# A helical minibinder against inorganic pyrophosphatase

The starting design is a 63-residue minibinder whose two helices lie against a surface of amniote inorganic pyrophosphatase formed largely by loops. Structures and outcomes alike are predicted computationally, not measured by experiment.

Target sequence: MNGFSTEERAAPFSLEYRVFLKNEKGQYISPFHDIPIYADKDVFHMVVEVPRWSNAKMEIATKDPLNPIKQDVKKGKLRYVANLFPYKGYIWNYGAIPQTWEDPGHNDKHTGCCGDNDPIDVCEIGSKVCARGEIIGVKVLGILAMIDEGETDWKVIAINVDDPDAANYNDINDVKRLKPGYLEATVDWFRRYKVPDGKPENEFAFNAEFKDKDFAIDIIKSTHDHWKALVTKKTNGKGISCMNTTVSESPFKCDPDAARAIVDALPPPCESACTVPTDVDKWFHHQKN

Starting design: GSEEDKRISAESMEVIGQFQEANREAMAYLAQGNPDKPLRAELRRRAADLQRRAIELYIKLLR

Predicted structure:
Amino acid sequence: MNGFSTEERAAPFSLEYRVFLKNEKGQYISPFHDIPIYADKDVFHMVVEVPRWSNAKMEIATKDPLNPIKQDVKKGKLRYVANLFPYKGYIWNYGAIPQTWEDPGHNDKHTGCCGDNDPIDVCEIGSKVCARGEIIGVKVLGILAMIDEGETDWKVIAINVDDPDAANYNDINDVKRLKPGYLEATVDWFRRYKVPDGKPENEFAFNAEFKDKDFAIDIIKSTHDHWKALVTKKTNGKGISCMNTTVSESPFKCDPDAARAIVDALPPPCESACTVPTDVDKWFHHQKN
Amino acid sequence: GSEEDKRISAESMEVIGQFQEANREAMAYLAQGNPDKPLRAELRRRAADLQRRAIELYIKLLR
């Protein structure tokens, strides 16, 4: 379809599990650096990290060569996000826009907080259950300004262009009209999703108001400019692995053979997944007062 | 309190039950890897619609 594919290494739900991205020639690439930010005029690429309704916190490994998708680890243990009744895991396909970076050295003028050192995040609201590492084209609809433990953490709202209803969505007010309650649920989930882990509720700029499409696109373009500075070594790299195969002005650009050597050194694919802890299935309920 | 609050609470419990059943059905379908591609897309869309309906009602309960 769009020429991108994935290659898994090691067993799913293990510390060693990685999902690598490949281009149409089968060469390994970085989903952070080597996938164009646009798929088409007014269409952004999205890298799916966490499929809808799943609990494993999969993310682009920003500090690893080629930035494969792997499960987040806290205190030596694989991270799973709790089910917050009635939300089963993540209620959207969740991931990131390639070639974007929320620079921790930059104080965001809207939140007053520095960036969180990640690509900008996307909640994709279509009906498909995407796969880990799937690359899709999305229409941007709006954005939420989360403040996560004092850091800026923007959440883009978008819809897969291949969704049967995509033509009906062109701005954030269409989401309010066509999916009543969904934006409120998004705020509720992000406010509380770390509470089962003993963390405080997240805060939001703009009193948790979703900003419209034009605002969202301006934020995305700003994070793209920060990414350009990162990948061309014009700013402090903040521990990020900038290894890439396509960015012509990058001092971090490598040959496809060097990229293949990285992947070849890893464990082979394993068909059998590791056991997911049974307590991942339990439900946490909202405290009213 | 009012009769309206009691009616919303009763309705909410019924719809949450429908959501739980619909979510269970959707997850069972996804786990089976249904081979019929058009039916797969329809069932995913239906599961997503049911989740959205359950969320809509739940948000009303939160006030």

Helix 2 supplies most of the interface. Binder Arg44 rests against target Lys128, while Arg45 forms a salt bridge with target Asp165. Midway along, binder Gln51 hydrogen-bonds to target Trp53. Farther on, Ile55 and Ile59 meet the target helix around Ala185, and Tyr58 covers target Phe85 and Pro86. From helix 1, Ile16 reaches target Phe85 and Leu30 reaches target Val129.

Every mutation is in the binder, and each mutant is compared with the incumbent, the best design up to that point.

## p.Tyr58Glu

The mutation p.Tyr58Glu is strongly disfavored by the calculation. Tyrosine at this helix 2 position lies against target Phe85 and Pro86, whereas the mutant cannot be placed reliably on the target. A short, charged side chain is probably a poor cover for these nonpolar rings, and nearby target Asp188 may repel it. The starting design remains the incumbent.

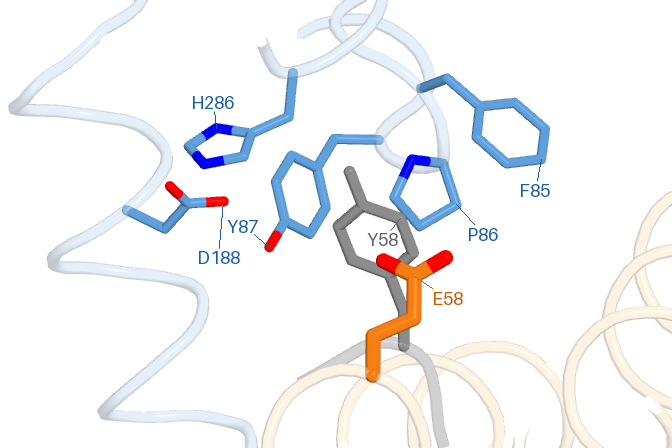
The p.Tyr58Glu mutant is laid onto the incumbent's pose, with the old side chain in gray, the new one in orange, and target Phe85, Pro86, Tyr87, Asp188 and His286 in blue. In every panel, a dashed line is a polar contact in that particular model; the description keeps to bonds found in a majority of the models.

## p.Gln51Trp

With p.Gln51Trp, the binder is predicted to bind much more weakly. Glutamine hydrogen-bonds to target Trp53 and packs against both Trp53 and Ile91; with tryptophan, no dependable arrangement of the complex emerges. The bulky indole presumably cannot reproduce the fit of the slender amide, and Gln51 stays.

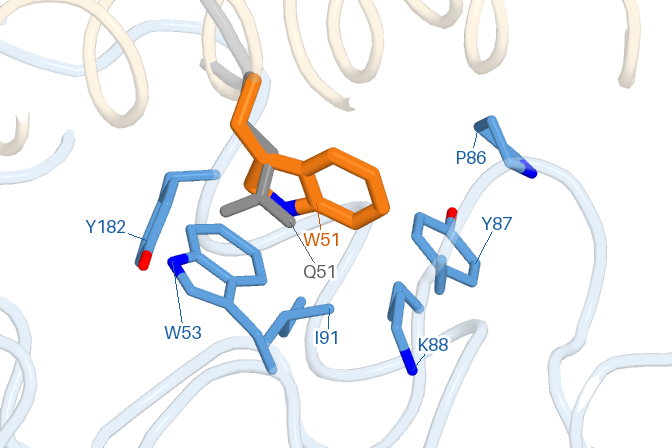
The site of p.Gln51Trp is shown with target Trp53, Tyr87, Lys88 and Ile91.

## p.Gln51Ile

The p.Gln51Ile mutant is far less likely to bind, by the model. Its position on the target is uncertain, but isoleucine has no side-chain group that could keep the hydrogen bond to target Trp53. Since it is much smaller than tryptophan, excess bulk alone seems unable to explain both results. The incumbent is unchanged.

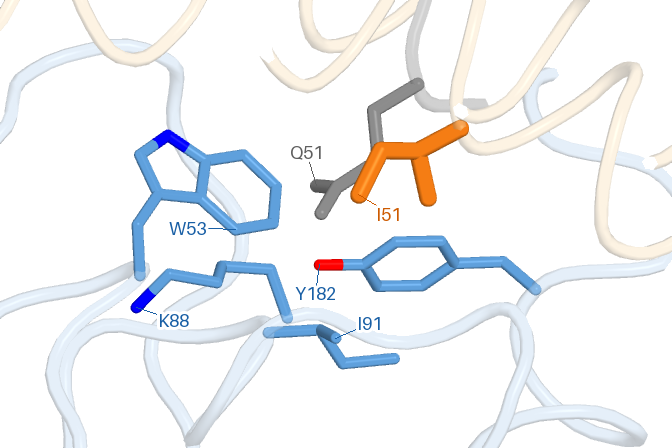
Target Trp53, Lys88, Ile91 and Tyr182 are drawn around p.Gln51Ile.

## p.Phe19Pro

In helix 1, p.Phe19Pro is predicted to destabilize the complex severely. Phe19 has no persistent target contact in the starting design, and the mutant has no trustworthy pose, so contacts do not explain the result. Proline lacks the backbone amide hydrogen that a helix uses and may distort helix 1, although loss of the aromatic ring could also matter. Phe19 is retained.

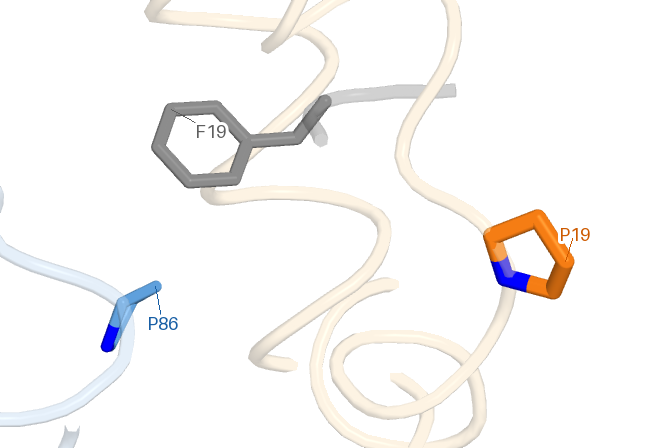
The p.Phe19Pro mutant is overlaid on the incumbent's pose beside target Pro86.

## p.Tyr58Lys

The mutation p.Tyr58Lys is neither clearly favored nor disfavored by the calculation. Lysine keeps the contact with target Pro86, gives up Phe85, and comes close to the like charge of target Arg192. Elsewhere, binder Ser12, Ile16 and Ala54 gain contacts with target Phe85, Trp283 and Pro86, respectively, while binder Ala48, Arg52 and Ile59 lose theirs with target Ser127, Lys179 and Ala185.

The long hydrocarbon stem of lysine may partly stand in for the ring, with the other shifts roughly cancelling. The incumbent keeps Tyr58.

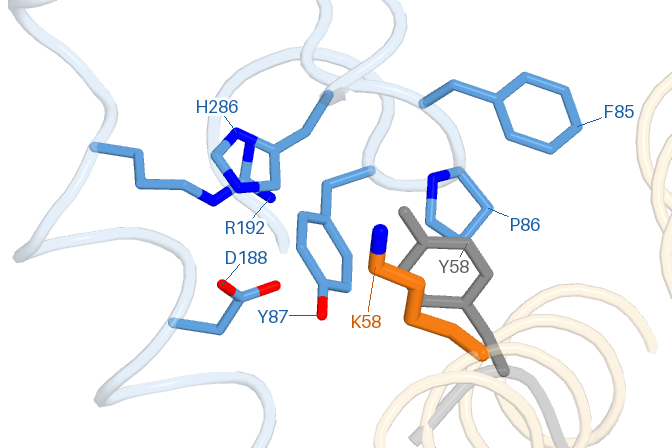
A close view of p.Tyr58Lys includes target Phe85, Pro86, Asp188 and Arg192.

## p.Gln51Val

The p.Gln51Val substitution is computed to be highly unfavorable. The contacts of glutamine with target Trp53 and Ile91 give way to a complex with no well-defined geometry. Short, branched and nonpolar, valine probably lacks both the reach and the hydrogen bonding that suit this site. It is not carried forward.

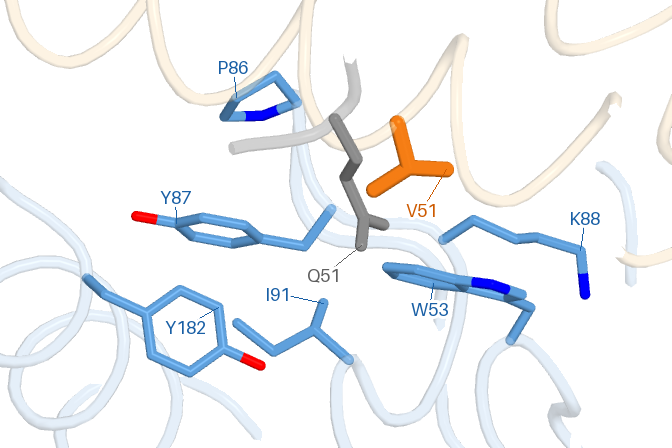
The p.Gln51Val site appears among target Trp53, Tyr87, Ile91 and Tyr182.

## p.Ile16Phe

The p.Ile16Phe mutant is predicted to bind much more tightly. Isoleucine at this helix 1 position touches only target Phe85, but phenylalanine extends to Pro86 and Trp283 as well. Binder Tyr58 also gains target Tyr87, while Gln51 loses target Ile91.

Aromatic rings pack well against one another and against proline, so the broader side chain plausibly fills a patch that isoleucine only partly covers. This mutant becomes the incumbent.

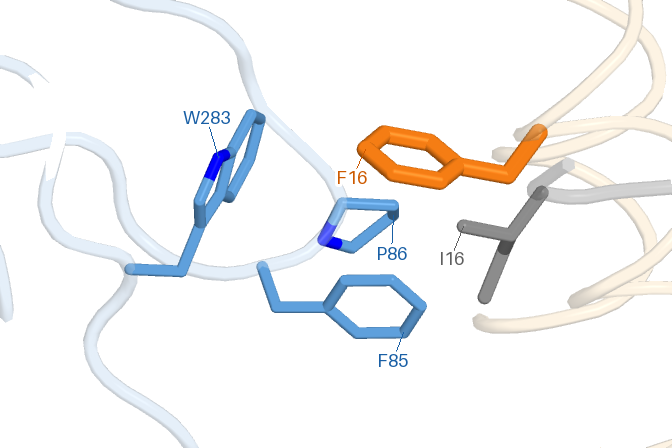
For p.Ile16Phe, the earlier binder is laid onto the mutant's pose beside target Phe85, Pro86 and Trp283.

## p.Gln51Ile on the Phe16 background

Made in the new incumbent, p.Gln51Ile is again heavily disfavored by the calculation. Here glutamine contacts only target Trp53, by packing and a hydrogen bond, yet its replacement still leaves the binder without a credible placement. The added packing of Phe16 apparently cannot compensate, and Gln51 is kept.

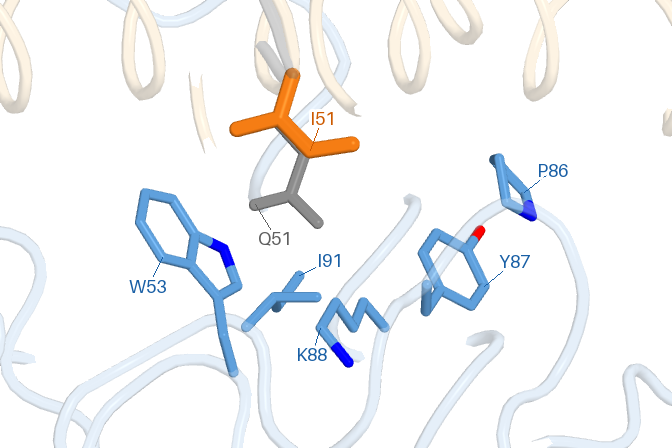
The p.Gln51Ile mutant is superposed on the incumbent's pose near target Trp53, Lys88 and Ile91.

## p.Tyr58Ile

By the model, p.Tyr58Ile makes the design far less likely to bind. Tyrosine now spans target Phe85, Pro86 and Tyr87, while the mutant's contacts cannot be assigned with confidence. Given that lysine is tolerated in the starting design, reach may matter more here than hydrophobicity alone. The incumbent stands.

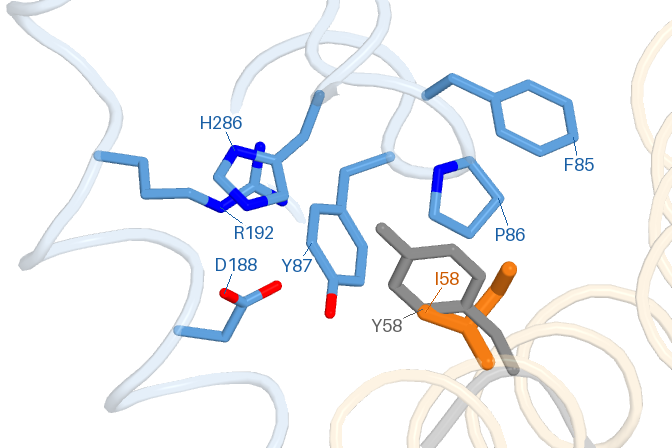
Target Phe85, Pro86, Tyr87 and Arg192 frame p.Tyr58Ile.

## p.Phe19Leu

The mutation p.Phe19Leu is predicted to destabilize the complex greatly. In this incumbent, Phe19 lies against target Trp53 and Lys88; the leucine mutant finds no convincing pose. Leucine is well suited to helices, which suggests that the ring itself matters, perhaps as a flat surface for the target's indole and lysine stem. Phenylalanine stays.

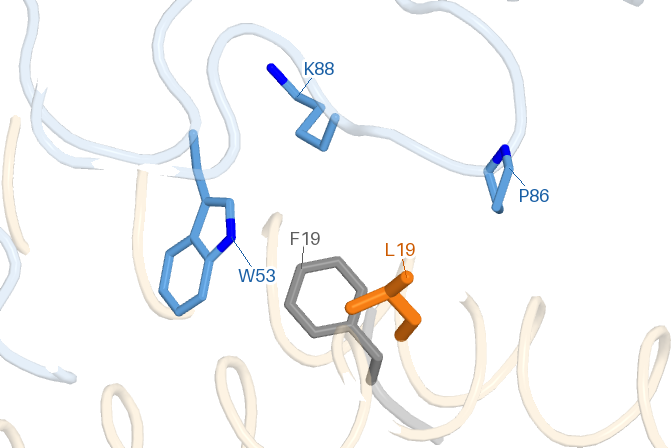
The p.Phe19Leu site is shown with target Trp53, Pro86 and Lys88.

## p.Tyr58Leu

For p.Tyr58Leu, much weaker binding is predicted. The ring that covers target Phe85, Pro86 and Tyr87 is removed, and the mode of binding becomes uncertain. Leucine branches farther from the backbone than isoleucine, so the shared shortcoming may be length, since both are shorter than tyrosine or lysine. The mutant is set aside.

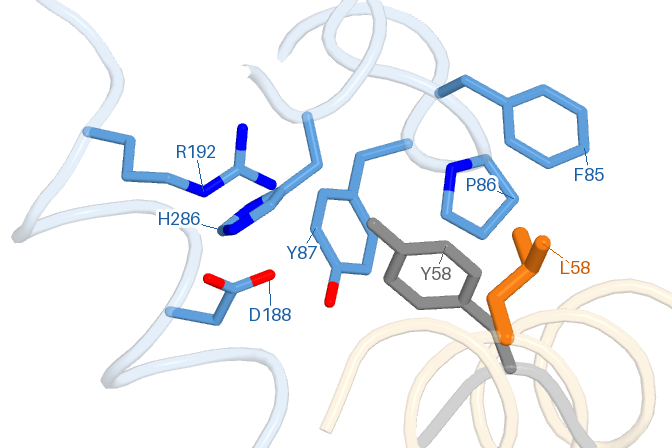
The p.Tyr58Leu mutant is laid onto the incumbent's pose by target Phe85, Pro86 and Tyr87.

## p.Arg52Asp

In helix 2, p.Arg52Asp is favored by the calculation. Arginine packs against target Lys179, placing two positive residues side by side, whereas aspartate forms a salt bridge with that lysine. Charge complementarity is the likely benefit. In addition, binder Met27 gains target Trp53 and Val129, and Gln51 recovers target Ile91. The incumbent now carries p.Ile16Phe + p.Arg52Asp.

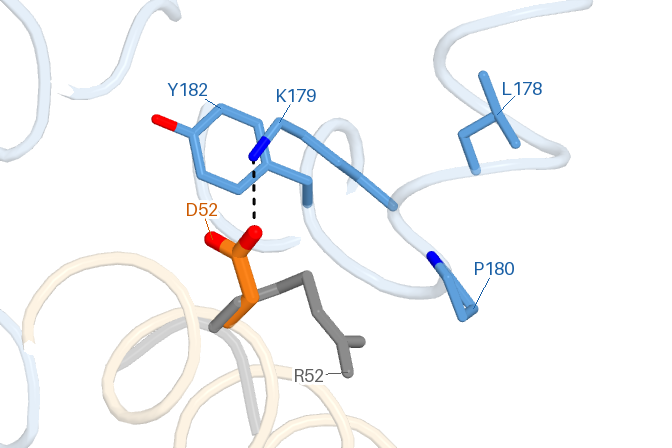
Target Leu178, Lys179, Pro180 and Tyr182 are drawn beside p.Arg52Asp.

## p.Phe19Ile

The p.Phe19Ile mutation is computed to be strongly unfavorable. Where phenylalanine rests on target Trp53 and Lys88, isoleucine only grazes target Pro86. Binder Met27 also loses target Trp53 and Val129, suggesting that the ring helps seat this stretch of helix 1. That reading also fits the leucine and proline results, and the incumbent keeps Phe19.

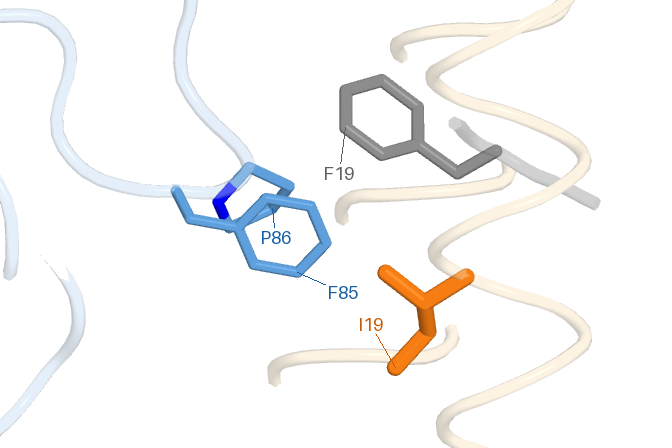
For p.Phe19Ile, the earlier binder is overlaid on the mutant's pose near target Phe85 and Pro86.

## p.Arg44Glu

Early in helix 2, p.Arg44Glu is predicted to stabilize the complex. Glutamate preserves arginine's packing against target Lys128, adds packing against Val129, and hydrogen-bonds to the Val129 backbone. Binder Arg40 gains a hydrogen bond to that backbone too, although it approaches the like charge of target Lys128. A carboxylate can accept a bond from a backbone amide and probably eases this crowding of positive charges. The mutation is carried forward.

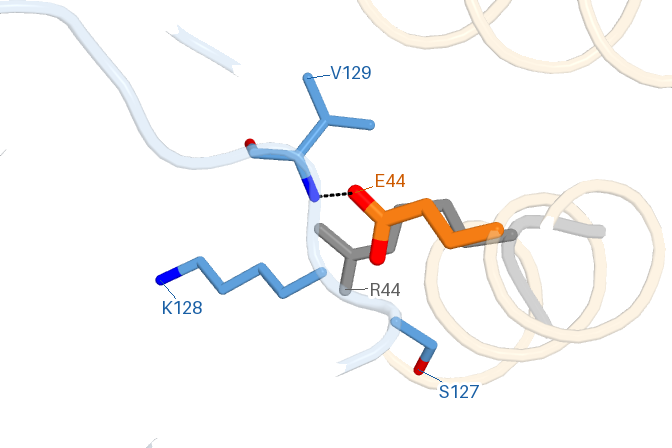
The p.Arg44Glu site is shown against target Ser127, Lys128 and Val129.

## The design with p.Ile16Phe + p.Arg44Glu + p.Arg52Asp

The best design in the series carries p.Ile16Phe + p.Arg44Glu + p.Arg52Asp. It is predicted to bind much more tightly than the starting design, and its interface is modelled with confidence.

Final design: GSEEDKRISAESMEVFGQFQEANREAMAYLAQGNPDKPLRAELERRAADLQDRAIELYIKLLR

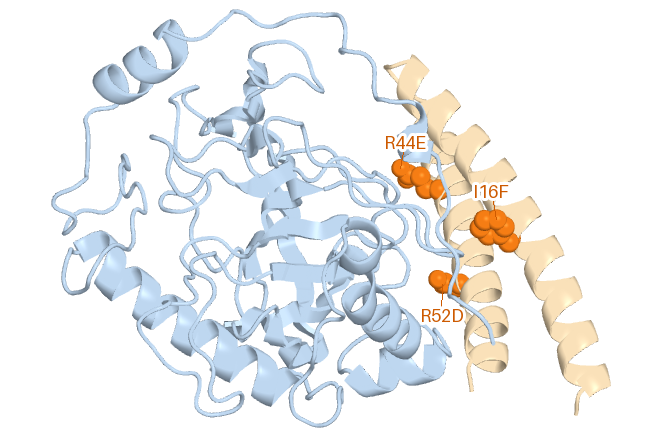
The whole complex shows the target in pale blue and the binder in pale orange, with binder side chains Phe16, Glu44 and Asp52 as orange spheres.

## What this target wants from a binder

The predictions favor aromatic side chains over the target's ring-rich loops: binder Phe16 against target Phe85, Pro86 and Trp283; Phe19 against target Trp53 and Lys88; and Tyr58 across target Phe85 to Tyr87. Beside these they favor glutamine at binder position 51, hydrogen-bonded to target Trp53. Acidic residues are preferred to arginine at binder positions 44 and 52, facing target Lys128 and Lys179.

The modelled interface also includes nonpolar packing by binder Met27, Leu30, Ile55 and Ile59, and salt bridges from binder Arg45 and Arg63 to target Asp165 and Glu184, though no mutant tests these positions.

The calculations argue against tryptophan, isoleucine or valine at binder position 51, against proline or branched aliphatic residues at 19, and against glutamate, isoleucine or leucine at 58, where lysine is tolerated in the starting design without gain. At these sites, a hydrophobic side chain is not enough: shape, reach and hydrogen bonding appear to decide what is favored.